Designing a small helical binder for ribonuclease VapC

VapC is a bacterial ribonuclease, the toxin of a toxin–antitoxin pair. The site considered here is mostly helical, with a hydrophobic patch bordered by arginines and acidic residues.

The target sequence: MYILDTNVISAVRRPDRAPQVAAWLRARNEAELFLSVITLGEIERGIRAQERINPVFAADLRAWVDRTVRLFSDRILPFGADDARIWGRLSQDIGNSGADLMIAATALAHDAVVVTGNEDDFRPTGARLENPFRA

The starting binder, 69 residues long: MTALKKHLRNNFFARWLIALFVSQLIAYGLDVKADTKEILKKFKKQFPDLDVSEEDFYKELEKQVKEDQ

Predicted structure:
């Protein structure tokens, strides 16, 4: 079970700029790939920030996110009570409360691997990590 | 039969890039139902390293467009 971080999803938009990530994703089976519901929130926040500045790009992102949600279907992990309790512990122990810790909490609850280019953001959480950017 | 069906299903990354391509066509006001040969040509130019047959591309493209409705 692999939970894709936002920077991996962003890399899909330009596989020519991240050929190692493209190769890693090409080698995975669909059933292994998951998203956190928190990542959808992060992307929505990014879309909202772009709507006034780059309206065509924001429309592109929104249409793509909608299709991505349909493609992942039942492989978008909710943020439930177990996740929230783990997140509360991580937030206190690390002194941070950002979305990365929420994603890590979901990963810990499922014994899943976080797939990310930002290993340092996740290393304090104790979540298992894979970094396809460092192939 | 089962092996062929498995092969198409295991092409998730290709299906995800086709989804991206469709979203871009719509966002830039291009007609997804226009000349399908021109659409494939644009797709191949954007993703030259992706190993997708023409038949699989058109099948997924049609599926992606239909799911919007």
């Amino acid at each position: 079970m692999y939970i894709l971080d936002t920077n991996v999803i962003s890399a899909v938009r330009r596989p020519d700029r991240a050929p190692q990530v493209a190769a890693w994703l090409r080698a995975r089976n669909e059933a292994e790939l998951f998203l956190s519901v928190i990542t959808l929130g992060e992307i929505e926040r990014g879309i909202r920030a772009q709507e006034r500045i780059n309206p065509v790009f924001a429309a592109d992102l929104r249409a793509w996110v909608d299709r991505t949600v349909r493609l992942f279907s039942d492989r978008i992990l909710p943020f439930g009570a177990d996740d929230a309790r783990i997140w509360g512990r991580l937030s206190q122990d690390i002194g941070n409360s950002g979305a990365d810790l929420m994603i890590a909490a979901t990963a810990l609850a499922h014994d899943a691997v976080v797939v990310t280019g930002n290993e340092d953001d996740f290393r304090p959480t104790g979540a298992r990590l894979e970094n396809p950017f460092r192939a | 039969m089962t092996a062929l069906k498995k092969h198409l299903r295991n092409n998730f990354f290709a299906r995800w890039l086709i989804a991206l391509f469709v979203s871009q066509l719509i966002a830039y006001g291009l007609d997804v139902k226009a000349d399908t040969k021109e659409i494939l040509k644009k797709f191949k130019k954007q993703f030259p390293d992706l190993d997708v047959s023409e038949e699989d591309f058109y099948k997924e493209l049609e599926k992606q467009v239909k799911e919007d409705q």

All structures and outcomes here were computed, and none was measured in an experiment.

At the start, the binder's second helix set Phe12, Phe13 and Trp16 against the hydrophobic patch, while its fourth helix reached the target's Arg67 and Arg70. Each variant was built from the best design so far and compared with it.

What I18M/A27G/K66R/D68N did, basically, was reduce predicted binding. The binder's Asp68 had formed salt bridges with target Arg67 and Arg70, and neutral Asn68 managed only packing and a hydrogen bond. Gly27 gave up alanine's contact with target Ala59 and Asp60, and binder Tyr28 slipped off target Val56. Positions 18 and 66 had no lasting contact, making the other mutations likelier causes.

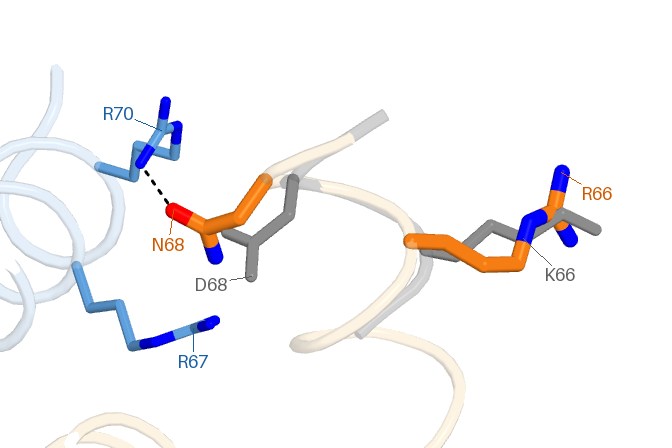
D68N and K66R with target Arg67 and Arg70, showing old side chains in gray, new ones in orange and target residues in blue. In every panel, a dashed line is a polar contact in that particular model; some don't hold up in repeat predictions, and the text doesn't count them.

With L20R/E67V, the binder's predicted hold on the target became far looser, and no reliable bound arrangement emerged. Binder Leu20 had rested against target Arg13 and Trp64, while Glu67 only grazed target Arg70. A long, positive side chain beside Arg13 was plausibly repelled.

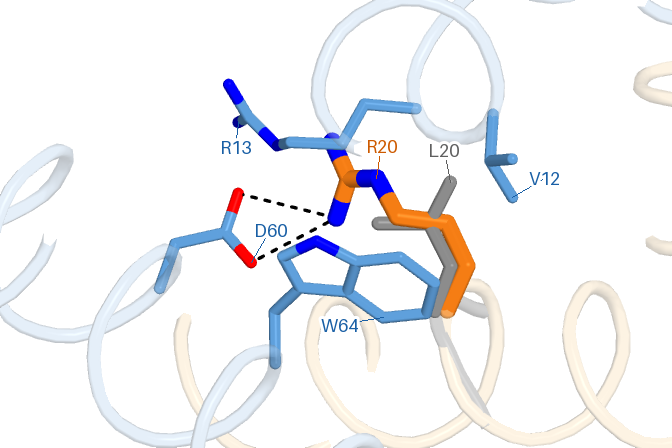
L20R with target Val12, Arg13, Asp60 and Trp64.

For W16R/I26F, predicted binding went sharply downward, and the binder could not be placed with confidence. Its Trp16 had sat among target Leu4, Ile9, Val12, Leu25, Trp64, Leu71 and Phe72, with a hydrogen bond to Thr68. Burying a charge in such greasy surroundings is costly, which probably mattered more than replacing the peripheral Ile26.

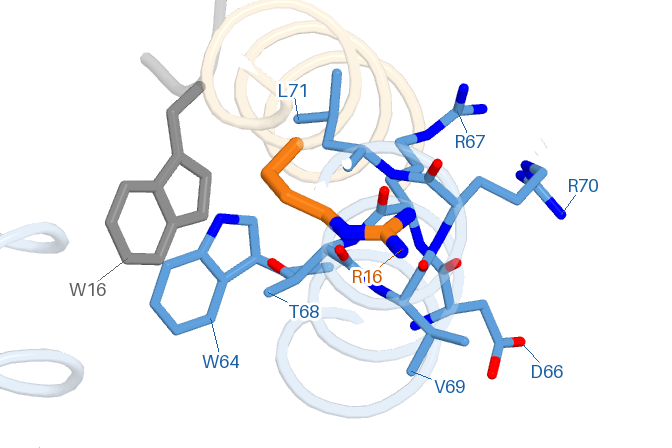
W16R overlaid on the earlier design's pose, with target Trp64, Thr68 and Leu71.

Introduced alone, L20D was an improvement for predicted binding. Asp20 kept leucine's contact with target Arg13 and Trp64 and added a salt bridge to Arg13, apparently outweighing the like charge of target Asp60 nearby. Elsewhere, binder Gln46 gained contact with target Pro15 and a hydrogen bond to Arg26, while binder Leu17 and Phe47 lost some packing. This became the best design so far.

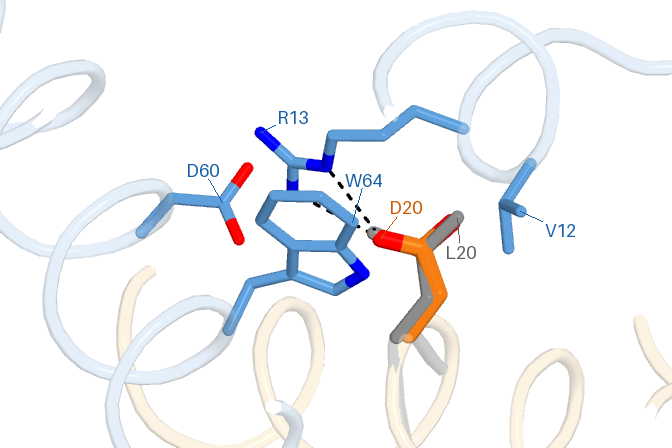
L20D with target Val12, Arg13, Asp60 and Trp64.

Introducing N10E/F13Y/A19S/D20V raised predicted binding. Val20 gave up the salt bridge but added hydrophobic contact with target Val12, and Ser19 formed a hydrogen bond to target Trp64. Tyr13 stayed against target Ala22, Leu25 and Arg26 while leaving Val12, and Glu10 remained off the interface. The gain could not be assigned to one mutation, and all four were carried forward.

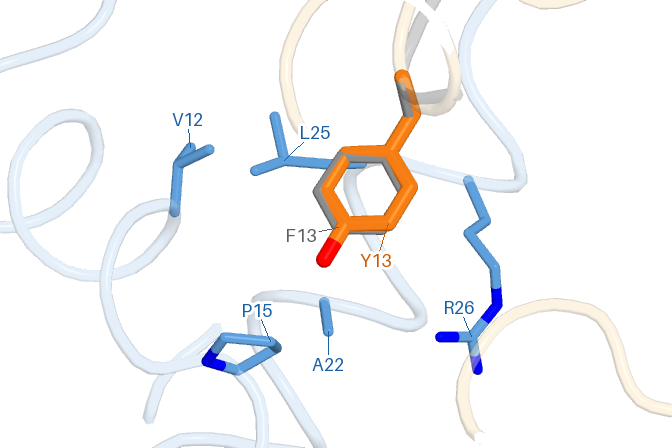
F13Y with target Val12, Pro15, Ala22, Leu25 and Arg26.

What F12V/L17Q/S23A/Y28V did was greatly reduce predicted binding, leaving no dependable model of the complex. It removed the binder's Phe12 ring from target Leu33, Leu71 and Phe72, its Tyr28 ring from target Val56, and the Ser23 hydroxyl that bonded to target Asp60. Position 17, beside target Pro15, also turned polar. Any of these could have contributed.

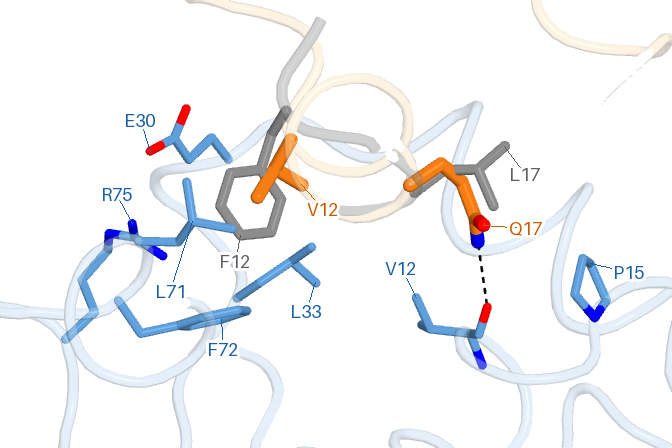
F12V and L17Q with target Pro15, Leu33, Leu71 and Phe72.

Under W16D/S19Q/V20I/F47Y, the modelled hold was much looser, and the binder found no clear position. A short, charged aspartate in place of its buried Trp16 was the most obvious suspect. Still, the other three mutations all enlarged side chains that touched the target, so crowding was possible too.

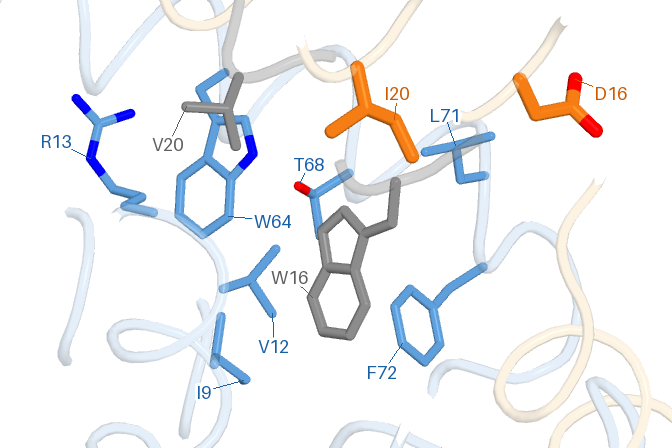
W16D and V20I overlaid on the earlier design's pose, with target Ile9, Val12, Arg13 and Trp64.

With Y13F/Q24E/Q46Y/D68N, the direction of predicted binding was downward. Phe13 kept tyrosine's partners, Glu24 made a backbone hydrogen bond to target Asp60, and Tyr46 traded a bond to target Arg26 for bonds to the backbone of target Pro15 and Asp16. Asn68 again lacked the salt bridges to target Arg67 and Arg70, suggesting that hydrogen bonds were an incomplete substitute for charge there.

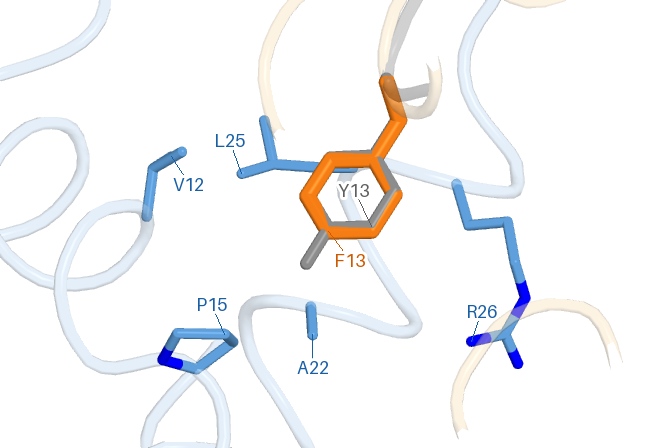
Y13F with target Ala22, Leu25 and Arg26.

In this binder, W16M/A27G was a predicted improvement. Met16 touched less of the target than tryptophan had, but retained Val12, Leu25 and Phe72, while Gly27 only skimmed the surface. Binder Ser19 switched its hydrogen bond from target Trp64 to Arg67, and binder Ile26 reached target Ala63. The smaller side chains may have let the helix settle differently, though the contacts alone did not explain the gain. Both mutations were kept.

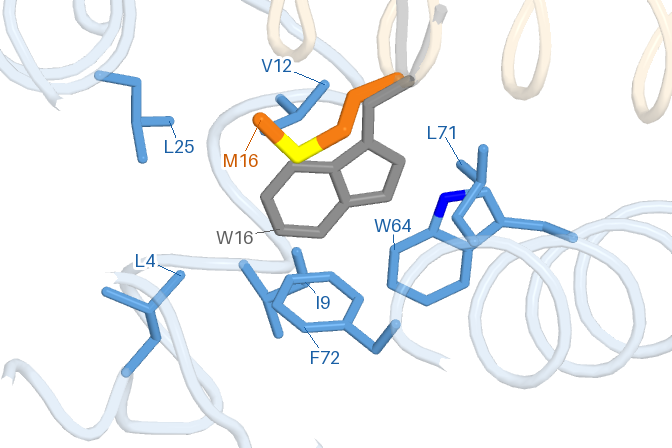
W16M with target Val12, Leu25, Trp64 and Phe72.

Introducing Y13H/Q64V lowered predicted binding considerably. His13 still met target Ala22, Leu25 and Arg26 but missed Val12, which tyrosine had regained. Val64 could not make glutamine's side-chain hydrogen bonds and hardly reached target Arg67. Lost hydrophobic and polar contacts may both have counted.

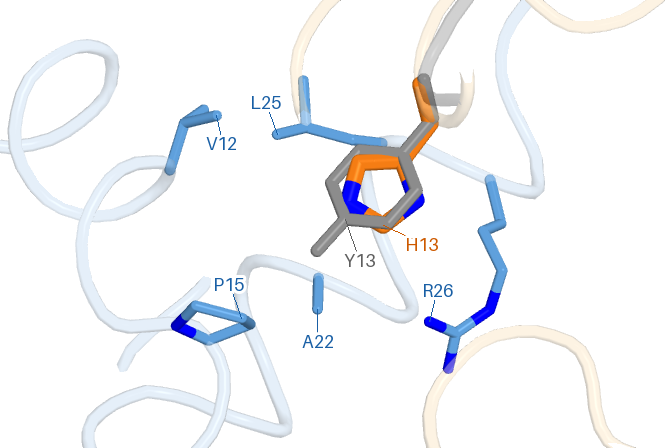
Y13H with target Val12, Ala22, Leu25 and Arg26.

What V20L/Q64N did was cut predicted binding severely, with no trustworthy placement of the binder. Leucine is larger than the valine that fitted against target Val12 and Arg13, and asparagine is shorter than the glutamine that bonded to target Arg67. The starting binder had accommodated Leu20, so any problem with its size presumably depended on the surrounding mutations.

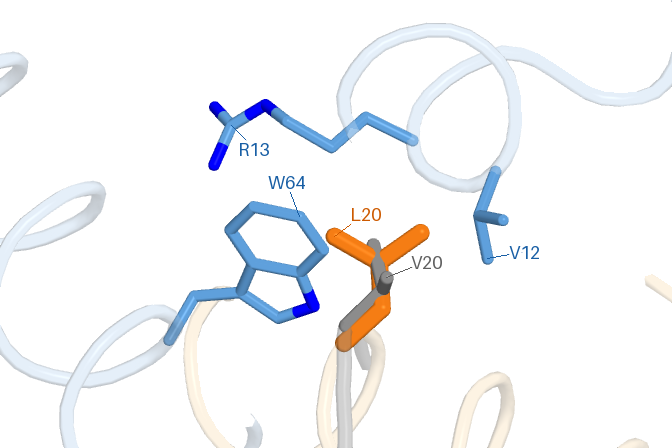
V20L with target Val12, Arg13 and Trp64.

After F12H/G27V, the expected hold was far looser and the bound geometry uncertain. Histidine put a more polar ring where binder Phe12 had covered target Leu33, Leu71 and Phe72. Valine added a branched side chain where the helix passed target Val56, Ala59 and Asp60. Either might have unseated it.

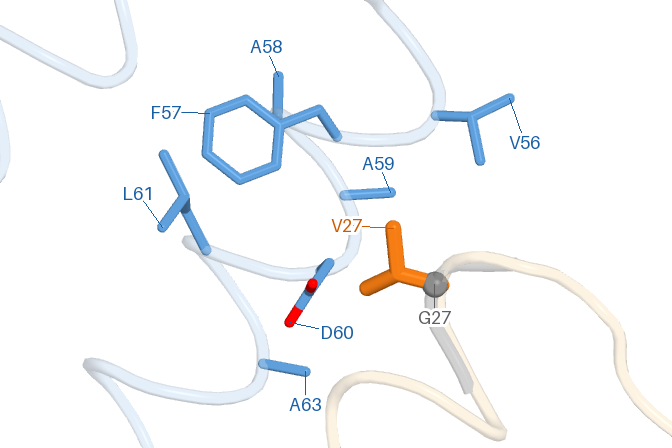
G27V overlaid on the earlier design's pose, with target Val56, Ala59 and Asp60.

F12S/R15I/V22I/Y28K sent predicted binding steeply downward, and no convincing complex formed in the model. The binder lost its aromatic rings at positions 12 and 28, along with the Arg15 charge that paired with target Glu30. Stripping contacts from both ends of the helix probably mattered more than slightly enlarging its Val22.

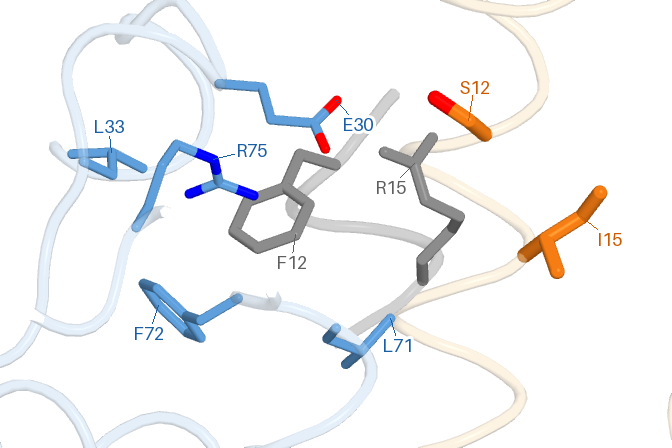
F12S and R15I overlaid on the earlier design's pose, with target Glu30, Leu33, Leu71 and Phe72.

G27S/Y28H was a setback for predicted binding. Ser27 gained contact with target Ala59 and Asp60, and His28 kept tyrosine's target partners, Val56 and Asp60. However, binder Ile26 came away from target Ala63, so the serine may have nudged the helix outward, or the smaller ring may have packed less well.

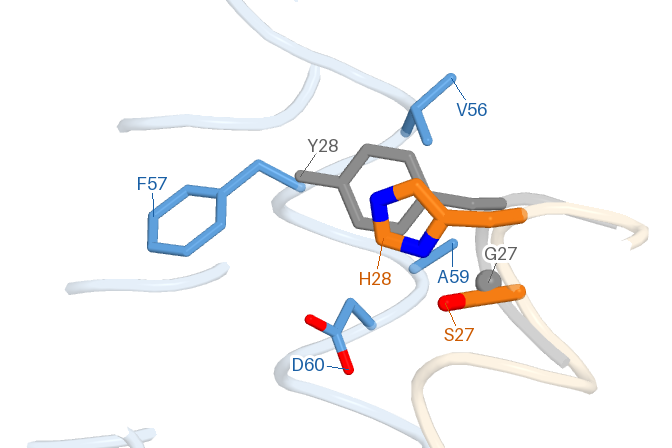
Y28H and G27S with target Val56, Phe57, Ala59 and Asp60.

Introducing Y28D alone lowered predicted binding by a wide margin. Tyrosine had lain against target Val56 and Asp60, whereas aspartate held no lasting contact, plausibly because it offered little surface and faced a like charge. The effect travelled along the helix: binder Tyr13 and Met16 both lost target Val12, and Met16 also lost Phe72, although some packing appeared elsewhere.

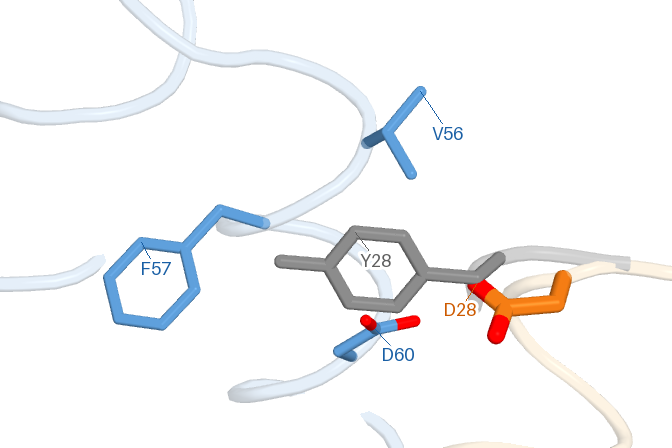
Y28D with target Val56, Phe57 and Asp60.

What A3K/M16L did was strongly reduce predicted binding. Position 3 stayed off the interface, pointing to position 16 as the likelier cause. Methionine had nestled against target Val12, Leu25 and Phe72, but leucine only brushed the patch, and binder Ser19 lost its bond to target Arg67. A branched side chain may have lacked methionine's reach and flexibility.

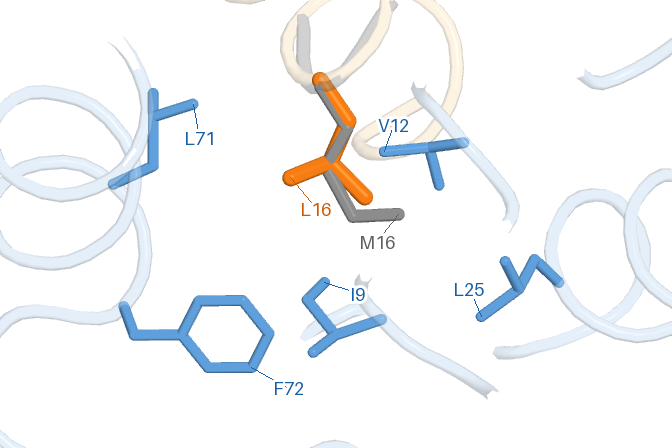
M16L with target Ile9, Val12, Leu25, Leu71 and Phe72.

With V20L/Q24E/Q64H/D68N, the computed hold was much looser, and the binder had no well-defined position. Its Gln64 and Asp68, which together engaged target Arg67 and Arg70, were both replaced. Leucine added bulk beside target Val12, and Glu24 brought negative charge near target Arg13 and Asp60. These effects could not be separated.

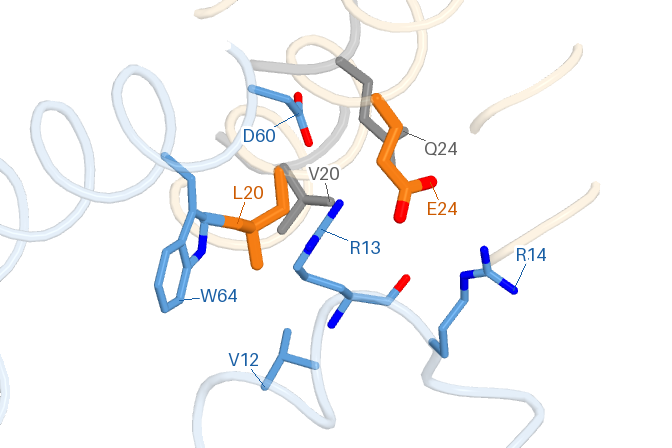
V20L and Q24E with target Val12, Arg13, Asp60 and Trp64.

For V22Q/S23K/Y28M/Q64Y, predicted binding moved far downward, without a reliable bound structure. The binder's small Ser23 had fitted against target Ala63 and Trp64 while bonding to Asp60, and lysine may have been too long for that space. The variant also removed the Tyr28 ring and altered Val22 and Gln64, both partners of target Arg67.

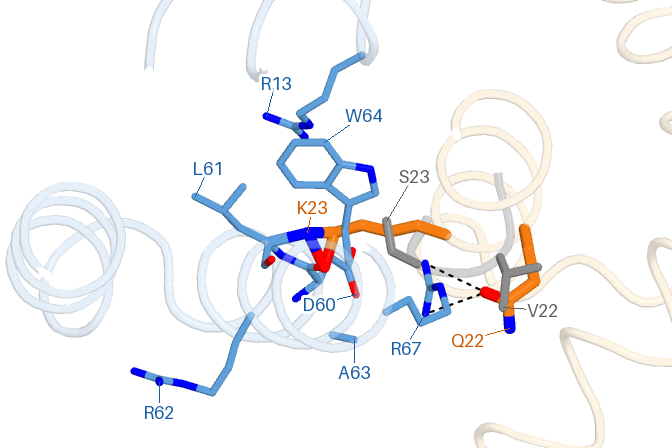
S23K and V22Q with target Asp60, Ala63, Trp64 and Arg67.

The best design overall was the one reached with W16M/A27G. It carried N10E/F13Y/W16M/A19S/L20V/A27G relative to the start, and was predicted to bind far better, with a confidently modelled interface.

Its sequence: MTALKKHLRENFYARMLISVFVSQLIGYGLDVKADTKEILKKFKKQFPDLDVSEEDFYKELEKQVKEDQ

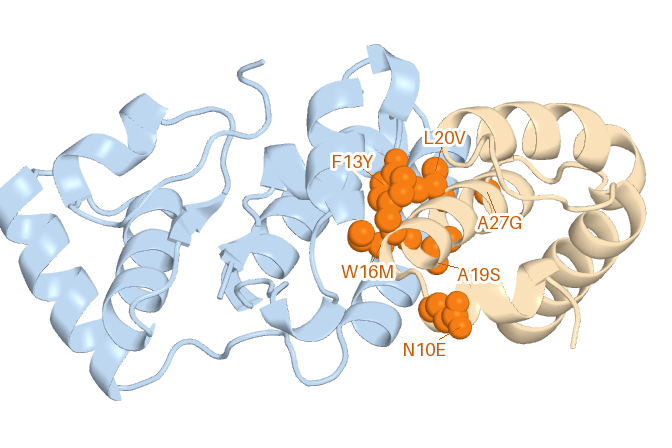
The whole final complex, with the target in pale blue, the binder in pale orange and side chains that differ from the start as orange spheres.

The predictions favored a binder helix with a hydrophobic anchor: Phe12 against target Leu33, Leu71 and Phe72, tyrosine or phenylalanine at position 13 against target Ala22 and Leu25, and Met16 reaching target Val12 and Phe72. Tryptophan also served at position 16. Farther along, they favored small residues, namely Ser19, Val20, Ser23 and Gly27, followed by Tyr28 against target Val56 and Asp60. Around the edge, binder Arg15 paired with target Glu30, binder Gln46 with target Arg26, and binder Gln64 and Asp68 with target Arg67, the aspartate also reaching Arg70.

They disfavored variants with charge or leucine at binder position 16, arginine or leucine at 20, or replacements for Phe12, Tyr28, Gln64 or Asp68. Most of those lessons were inferred from combined mutations. The cleanest predicted preferences, each tested alone, were for aspartate over leucine at position 20 and for tyrosine over aspartate at position 28.